The target is a PqqD family protein from Mediterraneibacter.

Target sequence: MTKGKGREIIWLLAEKFRTNPEFIYREIAGEFVLIPSGETARQFNGLASLNKTGVFLWKLLEQERTLKELSIAFAEEYELTEEQSLEDVTAFLELALTRKLIIRS

Starting minibinder sequence: SRAIERALFELVKEHPIYPINAPDGDDASEAELGFAGPTVDDLDDPRVRRRFERMARIAEEVYPELWEERLREARR

Co-folded model of the target and the binder:
């Protein structure tokens, strides 16, 4: 698995991303959890959780965002270089897309 | 009691919580309690117990009917 493959997918399509509305965000007992609903609940066995940086990205993605917009906001919030932020956000998006928490819009 | 704790531990294992974390400064190990490793005996560690109790509260809110059924079974 290479960063080039994930980067190509995002750059080539010039896509916007957003949260999958079939996942419900809840804060329960100090944990940040995503609860599948609808048809997704029949297919997704269990829940997802997010750390604080993941929650930051999740909440930004409640509106359609490009990779560039996410990377800029993430770099500013966490005082990262543009390069480090792009790597971190891309890794998050690849995992979240694979698990269908985030969808292309 | 231990019977109740065992029933809830089984419930947590059946409905795992998958960490989807953004990188940097992440202590992701806490989210894996429901996947692998620990047995009921690991609840002697206070950190494991606190995490388990949080997961149990999550399971109670998310799966209330299953929660009640497992408690009923454990009290028999």
């Amino acid at each position: 698995m290479t960063k080039g493959k994930g980067r190509e997918i995002i750059w080539l399509l010039a896509e916007k991303f957003r949260t999958n509305p079939e996942f419900i965000y809840r804060e329960i007992a100090g944990e940040f959890v995503l609860i599948p609903s609808g048809e997704t609940a029949r297919q997704f066995n269990g829940l997802a959780s997010l750390n604080k940086t993941g929650v930051f990205l999740w909440k930004l993605l409640e509106q359609e965002r490009t990779l560039k917009e996410l990377s800029i906001a993430f770099a500013e919030e966490y005082e990262l270089t543009e390069e480090q932020s792009l790597e971190d956000v891309t890794a998050f998006l690849e995992l979240a897309l694979t698990r269908k928490l985030i969808i292309r819009s | 009691s231990r019977a109740i704790e065992r029933a809830l531990f089984e419930l947590v294992k059946e409905h795992p919580i998958y960490p989807i974390n953004a990188p940097d400064g992440d202590d992701a190990s806490e989210a894996e309690l429901g996947f692998a490793g620990p047995t009921v005996d690991d609840l002697d560690d206070p950190r494991v117990r606190r995490r388990f109790e949080r997961m149990a509260r999550i399971a109670e809110e998310v799966y209330p009917e299953l929660w009640e059924e497992r408690l009923r079974e454990a009290r028999r």

Every structure and binding effect described here is computed, not measured.

## Design 1: P16K and Y18A

With P16K and Y18A, the binder is predicted to bind less avidly than the starting sequence, our first baseline. Before mutation, Pro16 in a loop and Tyr18 in strand 1 both form backbone hydrogen bonds with target Leu47. Tyr18 also bonds to target Ser49 and Asn45 and rests against Phe44. The mutant has no reliable pose, and neither change can be blamed alone.

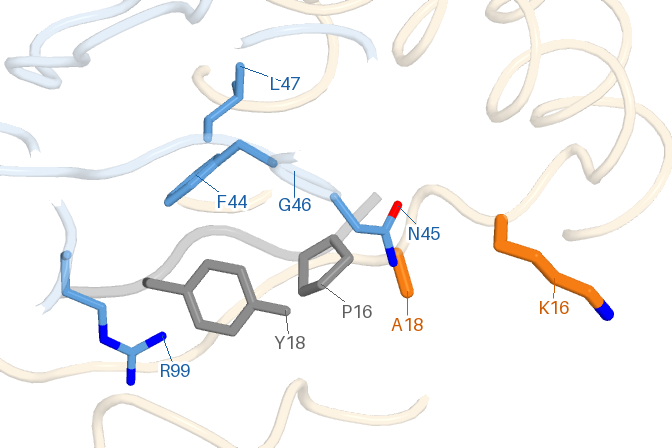
P16K and Y18A overlaid on the earlier pose near target Phe44, Asn45 and Leu47, with old side chains gray, new ones orange and target residues blue. These views use one predicted model apiece and draw its polar contacts as dashes; the description keeps to bonds found in a majority of the models.

## Design 2: D26Q

The binder bearing D26Q is predicted to perform like the baseline. Neither aspartate nor glutamine makes steady contact with the target from this loop position, which probably explains why removing the charge matters little. Asp26 stays.

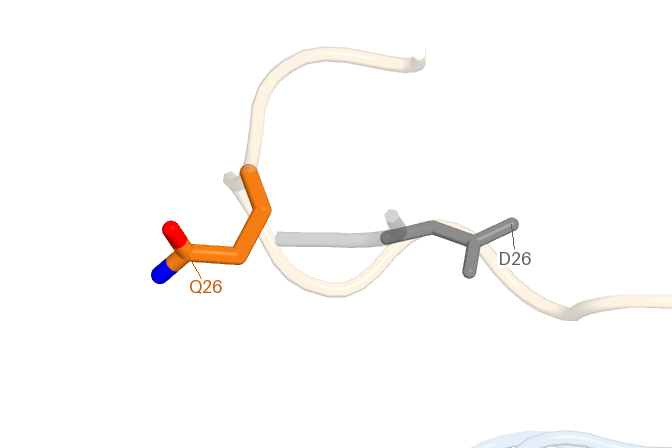
D26Q, with the old binder overlaid on the new pose and no target residue close enough to draw.

## Design 3: I58L

The computed effect of I58L on binding is detrimental. Ile58, in helix 3, lies against target Ile28 and Glu31, whereas the leucine version cannot be placed with confidence. The two side chains share size and hydrophobicity, so the fit may depend on where they branch.

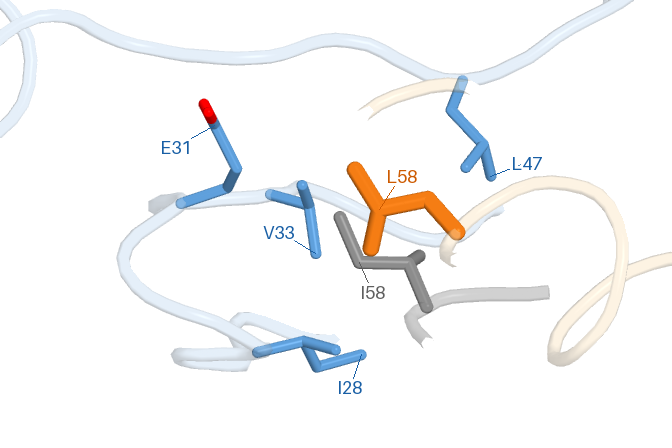
I58L beside target Ile28, Glu31, Val33 and Leu47.

## Design 4: P16V

With P16V, weaker binding is expected. The backbone of Pro16 hydrogen bonds to target Leu47, but with valine the binder's position becomes uncertain. Proline's ring restricts the backbone and may hold this loop ready to pair with the target.

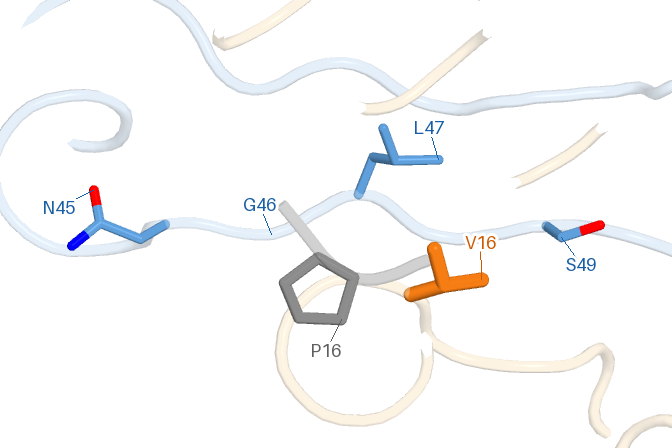
P16V near target Asn45, Gly46, Leu47 and Ser49.

## Design 5: P19R and A31V

The binder bearing P19R and A31V is predicted to outperform the baseline, and both mutations are carried forward. Pro19, in strand 1, only grazes target Ser49 and Leu95. Arg19 forms a salt bridge with target Glu31, hydrogen bonds to Ser49 and lies against Ser49 and Leu50. In strand 2, Ala31 brushes target Ser49, while Val31 has no steady contact.

Elsewhere, binder Tyr18, Ile20 and Pro23 gain contacts with target Arg99, Phe92 and Thr53, respectively. Binder Ile17 loses its contact with target Ser49, and binder Asn21 its hydrogen bond to target Asn51. The new charge pair is a plausible contributor, but the two mutations are not tested separately.

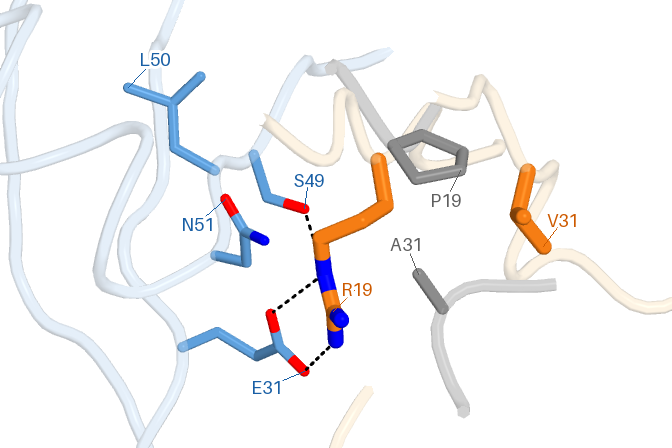
P19R and A31V with target Glu31, Ser49, Leu50 and Asn51.

## Design 6: V62F

The modelled effect of V62F on binding is strongly detrimental. Val62, in helix 3, nestles against target Ile35 and Leu47, and no dependable complex emerges with phenylalanine. This hydrophobic patch may have too little room for an aromatic ring.

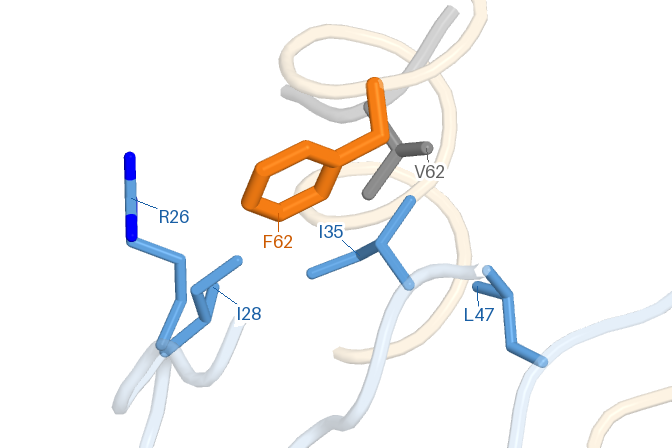
V62F beside target Arg26, Ile28, Ile35 and Leu47.

## Design 7: I20N and Y63E

With I20N and Y63E, the binder is expected to bind far less avidly. Ile20, in strand 1, pairs its backbone with target Ser49 and Asn51 and sets its side chain against Phe92, Leu95 and Leu101. The binder's loop residue Tyr63 only skims target Gly46 and Leu47. The mutant's pose is unresolved. A polar asparagine probably suits those hydrophobic neighbors poorly, though the new charge at position 63 may also matter.

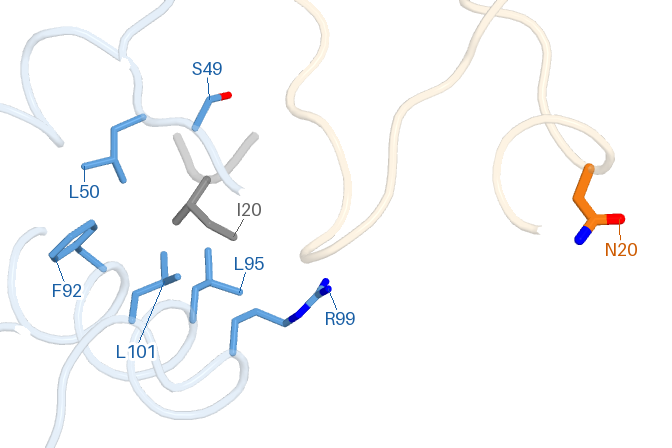
I20N overlaid on the earlier pose, near target Ser49, Phe92, Leu95 and Leu101.

## Design 8: I20A and E61G

The binder bearing I20A and E61G falls far below the baseline in predicted binding. It has no trustworthy pose, but either change could be costly. Alanine is probably too short to fill Ile20's place against target Phe92, Leu95 and Leu101. Glycine removes the Glu61 side chain that touches target Ile28, and it may also loosen helix 3.

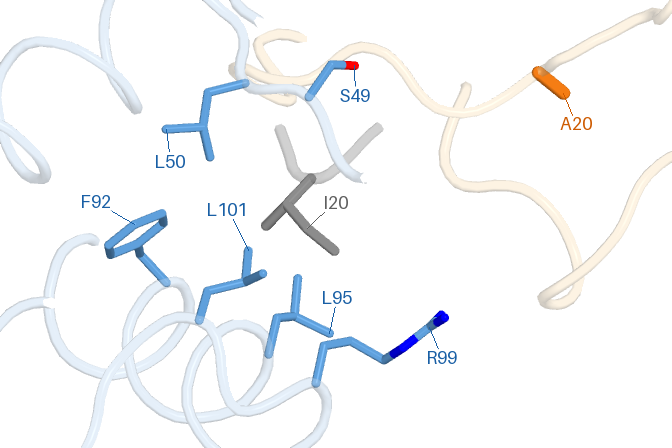
I20A overlaid on the earlier pose, near target Leu50, Phe92, Leu95 and Leu101.

## Design 9: I17R

The predicted effect of I17R on binding is severely detrimental. Ile17, in strand 1, makes a hydrophobic contact with target Leu47, and the arginine version finds no clear placement. A long, charged side chain is likely a poor partner for that leucine.

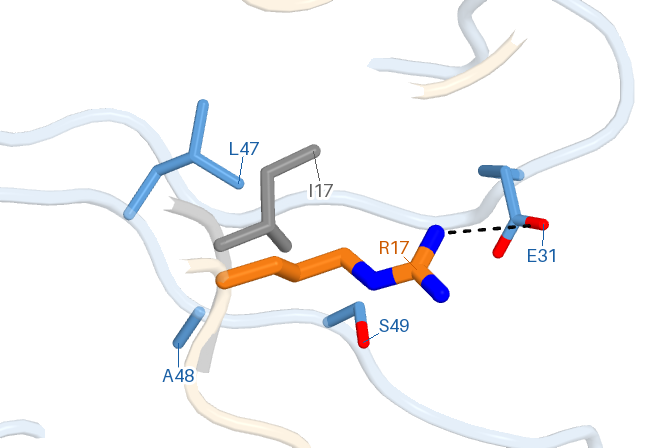
I17R near target Glu31, Leu47, Ala48 and Ser49.

## Design 10: E30D and E61R

With E30D and E61R, the binder is predicted to hold the target less tightly. Glu30, in strand 2, forms a salt bridge with target Arg99, while the shorter Asp30 makes no lasting contact. Arg61 touches target Ile28 as Glu61 does, but brings positive charge near target Arg26. Lost reach and repulsion are both possible causes.

Other contacts shift too. Binder Ile20 replaces Arg19 against target Leu50, binder Val31 meets target Leu95, and binder Ala28 and Arg57 leave target Ala91 and Ala29, respectively.

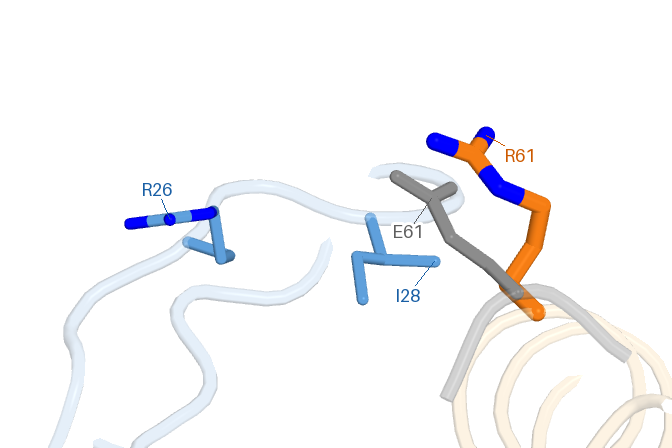
E61R beside target Arg26 and Ile28.

## Design 11: Y18H

The binder bearing Y18H outperforms the baseline in the prediction and takes its place. Histidine keeps tyrosine's contact with target Phe44 and its backbone bonds to Leu47 and Ser49. It gives up target Arg99 but hydrogen bonds to the backbone of Asn45, as Tyr18 does in the starting design. The smaller polar ring may now be better placed to make that bond.

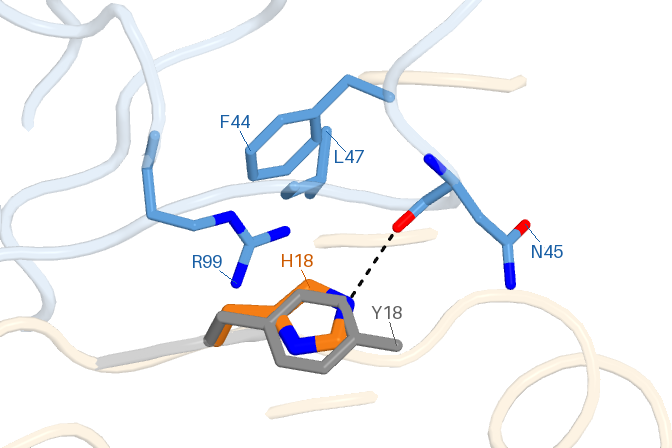
Y18H among target Phe44, Asn45, Leu47 and Arg99.

## Design 12: S29Q

The computed effect of S29Q on binding is unfavorable. At this strand 2 position, serine and glutamine both make only glancing contact with target Leu95. The contacts do not explain the loss.

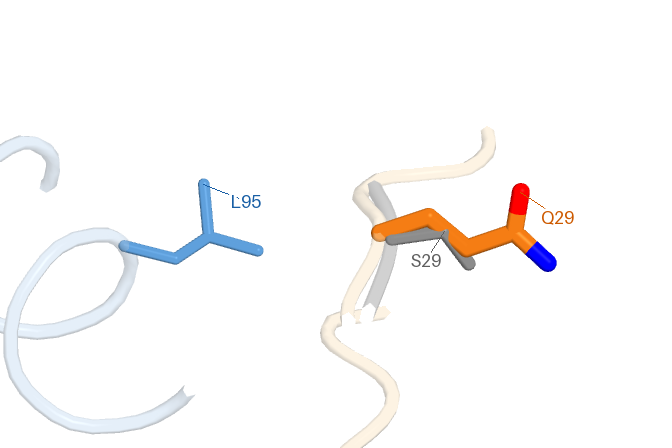
S29Q near target Leu95.

## Design 13: P38H

With P38H, the binder is expected to bind more avidly, and the mutation joins the baseline. Neither residue steadily touches the target from this loop, and the one change elsewhere is that binder Arg19 no longer lies against target Ser49. The interface offers no clear reason for the gain.

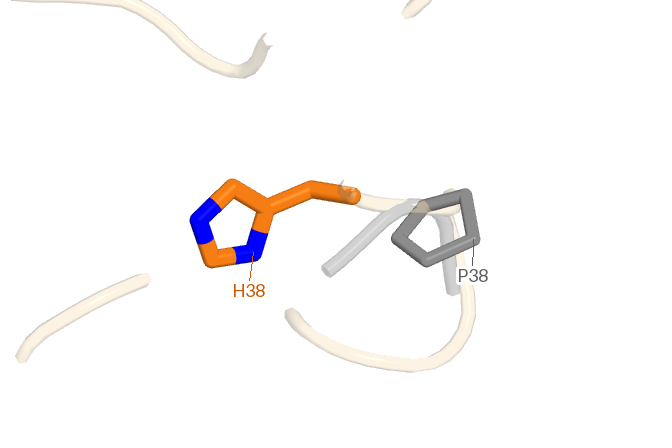
P38H, with no target residue close enough to draw.

## Design 14: P16F

The binder bearing P16F is predicted to underperform the baseline by a wide margin. Pro16 here rests against target Asn45 as well as bonding to Leu47, and phenylalanine leaves the binding mode uncertain. Together with P16V, this suggests that proline's shape and rigidity matter more than hydrophobic surface.

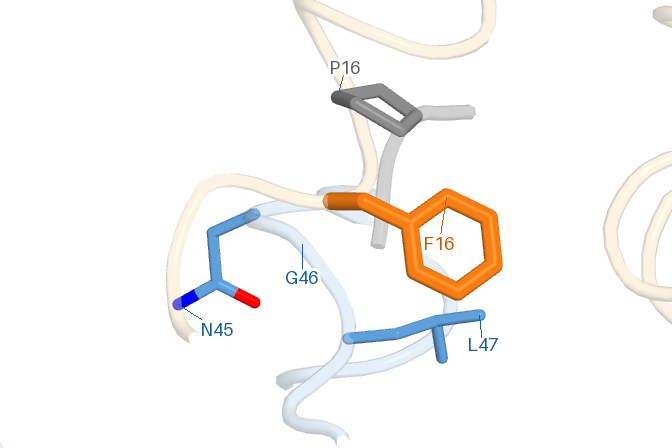
P16F beside target Asn45, Gly46 and Leu47.

## Design 15: E14R and I58M

The modelled effect of E14R and I58M on binding is strongly detrimental. Position 14, in helix 1, hardly reaches target Asn45 with either residue. Ile58 contacts target Ile28, Glu31 and Val33, whereas Met58 keeps only Glu31. Binder Arg19 regains its contact with target Ser49. The lost hydrophobic packing is a likely cause, in line with I58L, although the charge reversal at position 14 cannot be excluded.

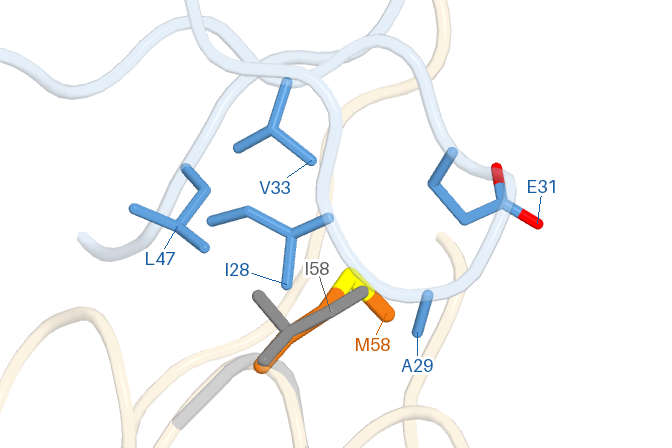
I58M near target Ile28, Glu31 and Val33.

## Design 16: A28M

With A28M, predicted binding is far weaker. The binder's loop residue Ala28 sits against target Ala91, while Met28 finds no stable partner. Binder Pro23 and Asp24 also lose their contacts with target Thr53, although binder Ile17 gains one with target Ser49. The larger side chain may not fit, shifting the loop away from the target's helices.

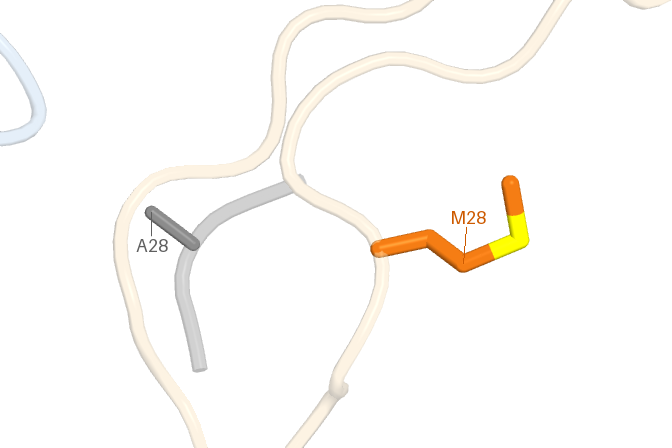
A28M, with the old binder overlaid on the new pose and no target residue close enough to draw.

## Design 17: R19K and R54E

The binder bearing R19K and R54E is expected to underperform the baseline. Lys19 keeps the salt bridge to target Glu31 but lies against Asn51 instead of Leu50. Arg54, in helix 3, also pairs with target Glu31 and hydrogen bonds to the backbone of Ala29 and Gly30, and Glu54 does none of this. Binder Ile20 and Ile58 lose target Phe92 and Val33, respectively. An acid facing target Glu31 is a plausible cause, though its effect is not isolated.

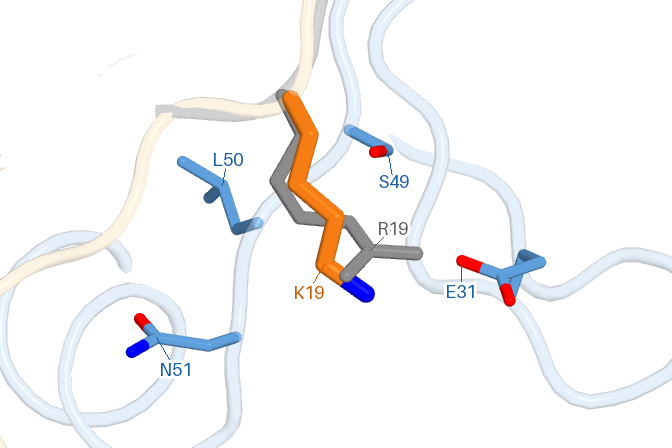
R19K with target Glu31, Ser49, Leu50 and Asn51.

## Design 18: H18Y and R19E

The predicted effect of H18Y and R19E on binding is detrimental. Tyr18 recovers contact with target Arg99 but loses the hydrogen bond to Asn45, undoing an earlier favorable change. Glu19 loses both the salt bridge to target Glu31 and the contact with Leu50, and merely brushes Ser49. Both mutations may contribute, the second by replacing attraction with like charges.

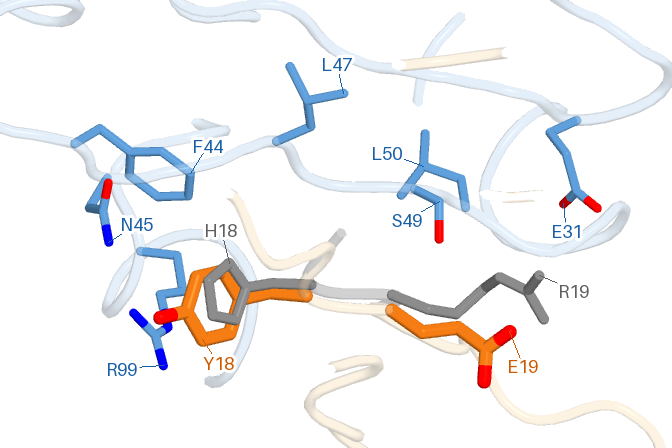
H18Y and R19E among target Glu31, Phe44, Asn45, Ser49 and Arg99.

## The resulting binder

The best design overall is design 13, which carries Y18H, P19R, A31V and P38H. It is predicted to bind far better than the starting sequence, and its interface is modelled with confidence.

Final sequence: SRAIERALFELVKEHPIHRINAPDGDDASEVELGFAGHTVDDLDDPRVRRRFERMARIAEEVYPELWEERLREARR

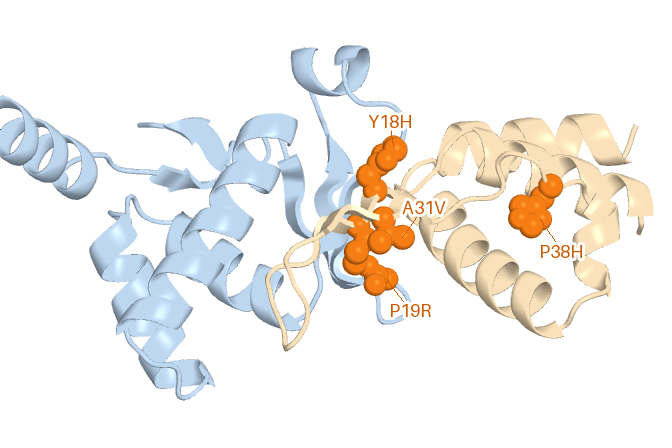
The whole final complex, with the target pale blue, the binder pale orange and the side chains from Y18H, P19R, A31V and P38H as orange spheres.

## What this target wants

The predictions favor a binder whose residues 16 to 23 run along the target, making backbone hydrogen bonds to its Leu47, Ser49, Asn51 and Thr53. Within this stretch they favor proline at 16, a hydrophobic side chain at 17 against target Leu47, and histidine at 18 to reach target Phe44 and Asn45. Isoleucine at 20 appears to suit target Phe92, Leu95 and Leu101, though it is only replaced in double mutants.

Close fit seems to matter elsewhere. The preferred binder keeps Ile58 against target Ile28 and Val33, Val62 against target Ile35 and Leu47, and the small Ala28 against target Ala91. On the less direct evidence of paired mutations, the predictions also favor complementary charges, with binder Arg19 and Arg54 at target Glu31 and binder Glu30 long enough to reach target Arg99. His38 is favored without any evident contact.

The changes to avoid, by these predictions, are replacing binder Pro16, adding bulk at 28 or 62, reshaping Ile58, putting charge at 17, making 20 small or polar, and facing target Glu31 with an acid.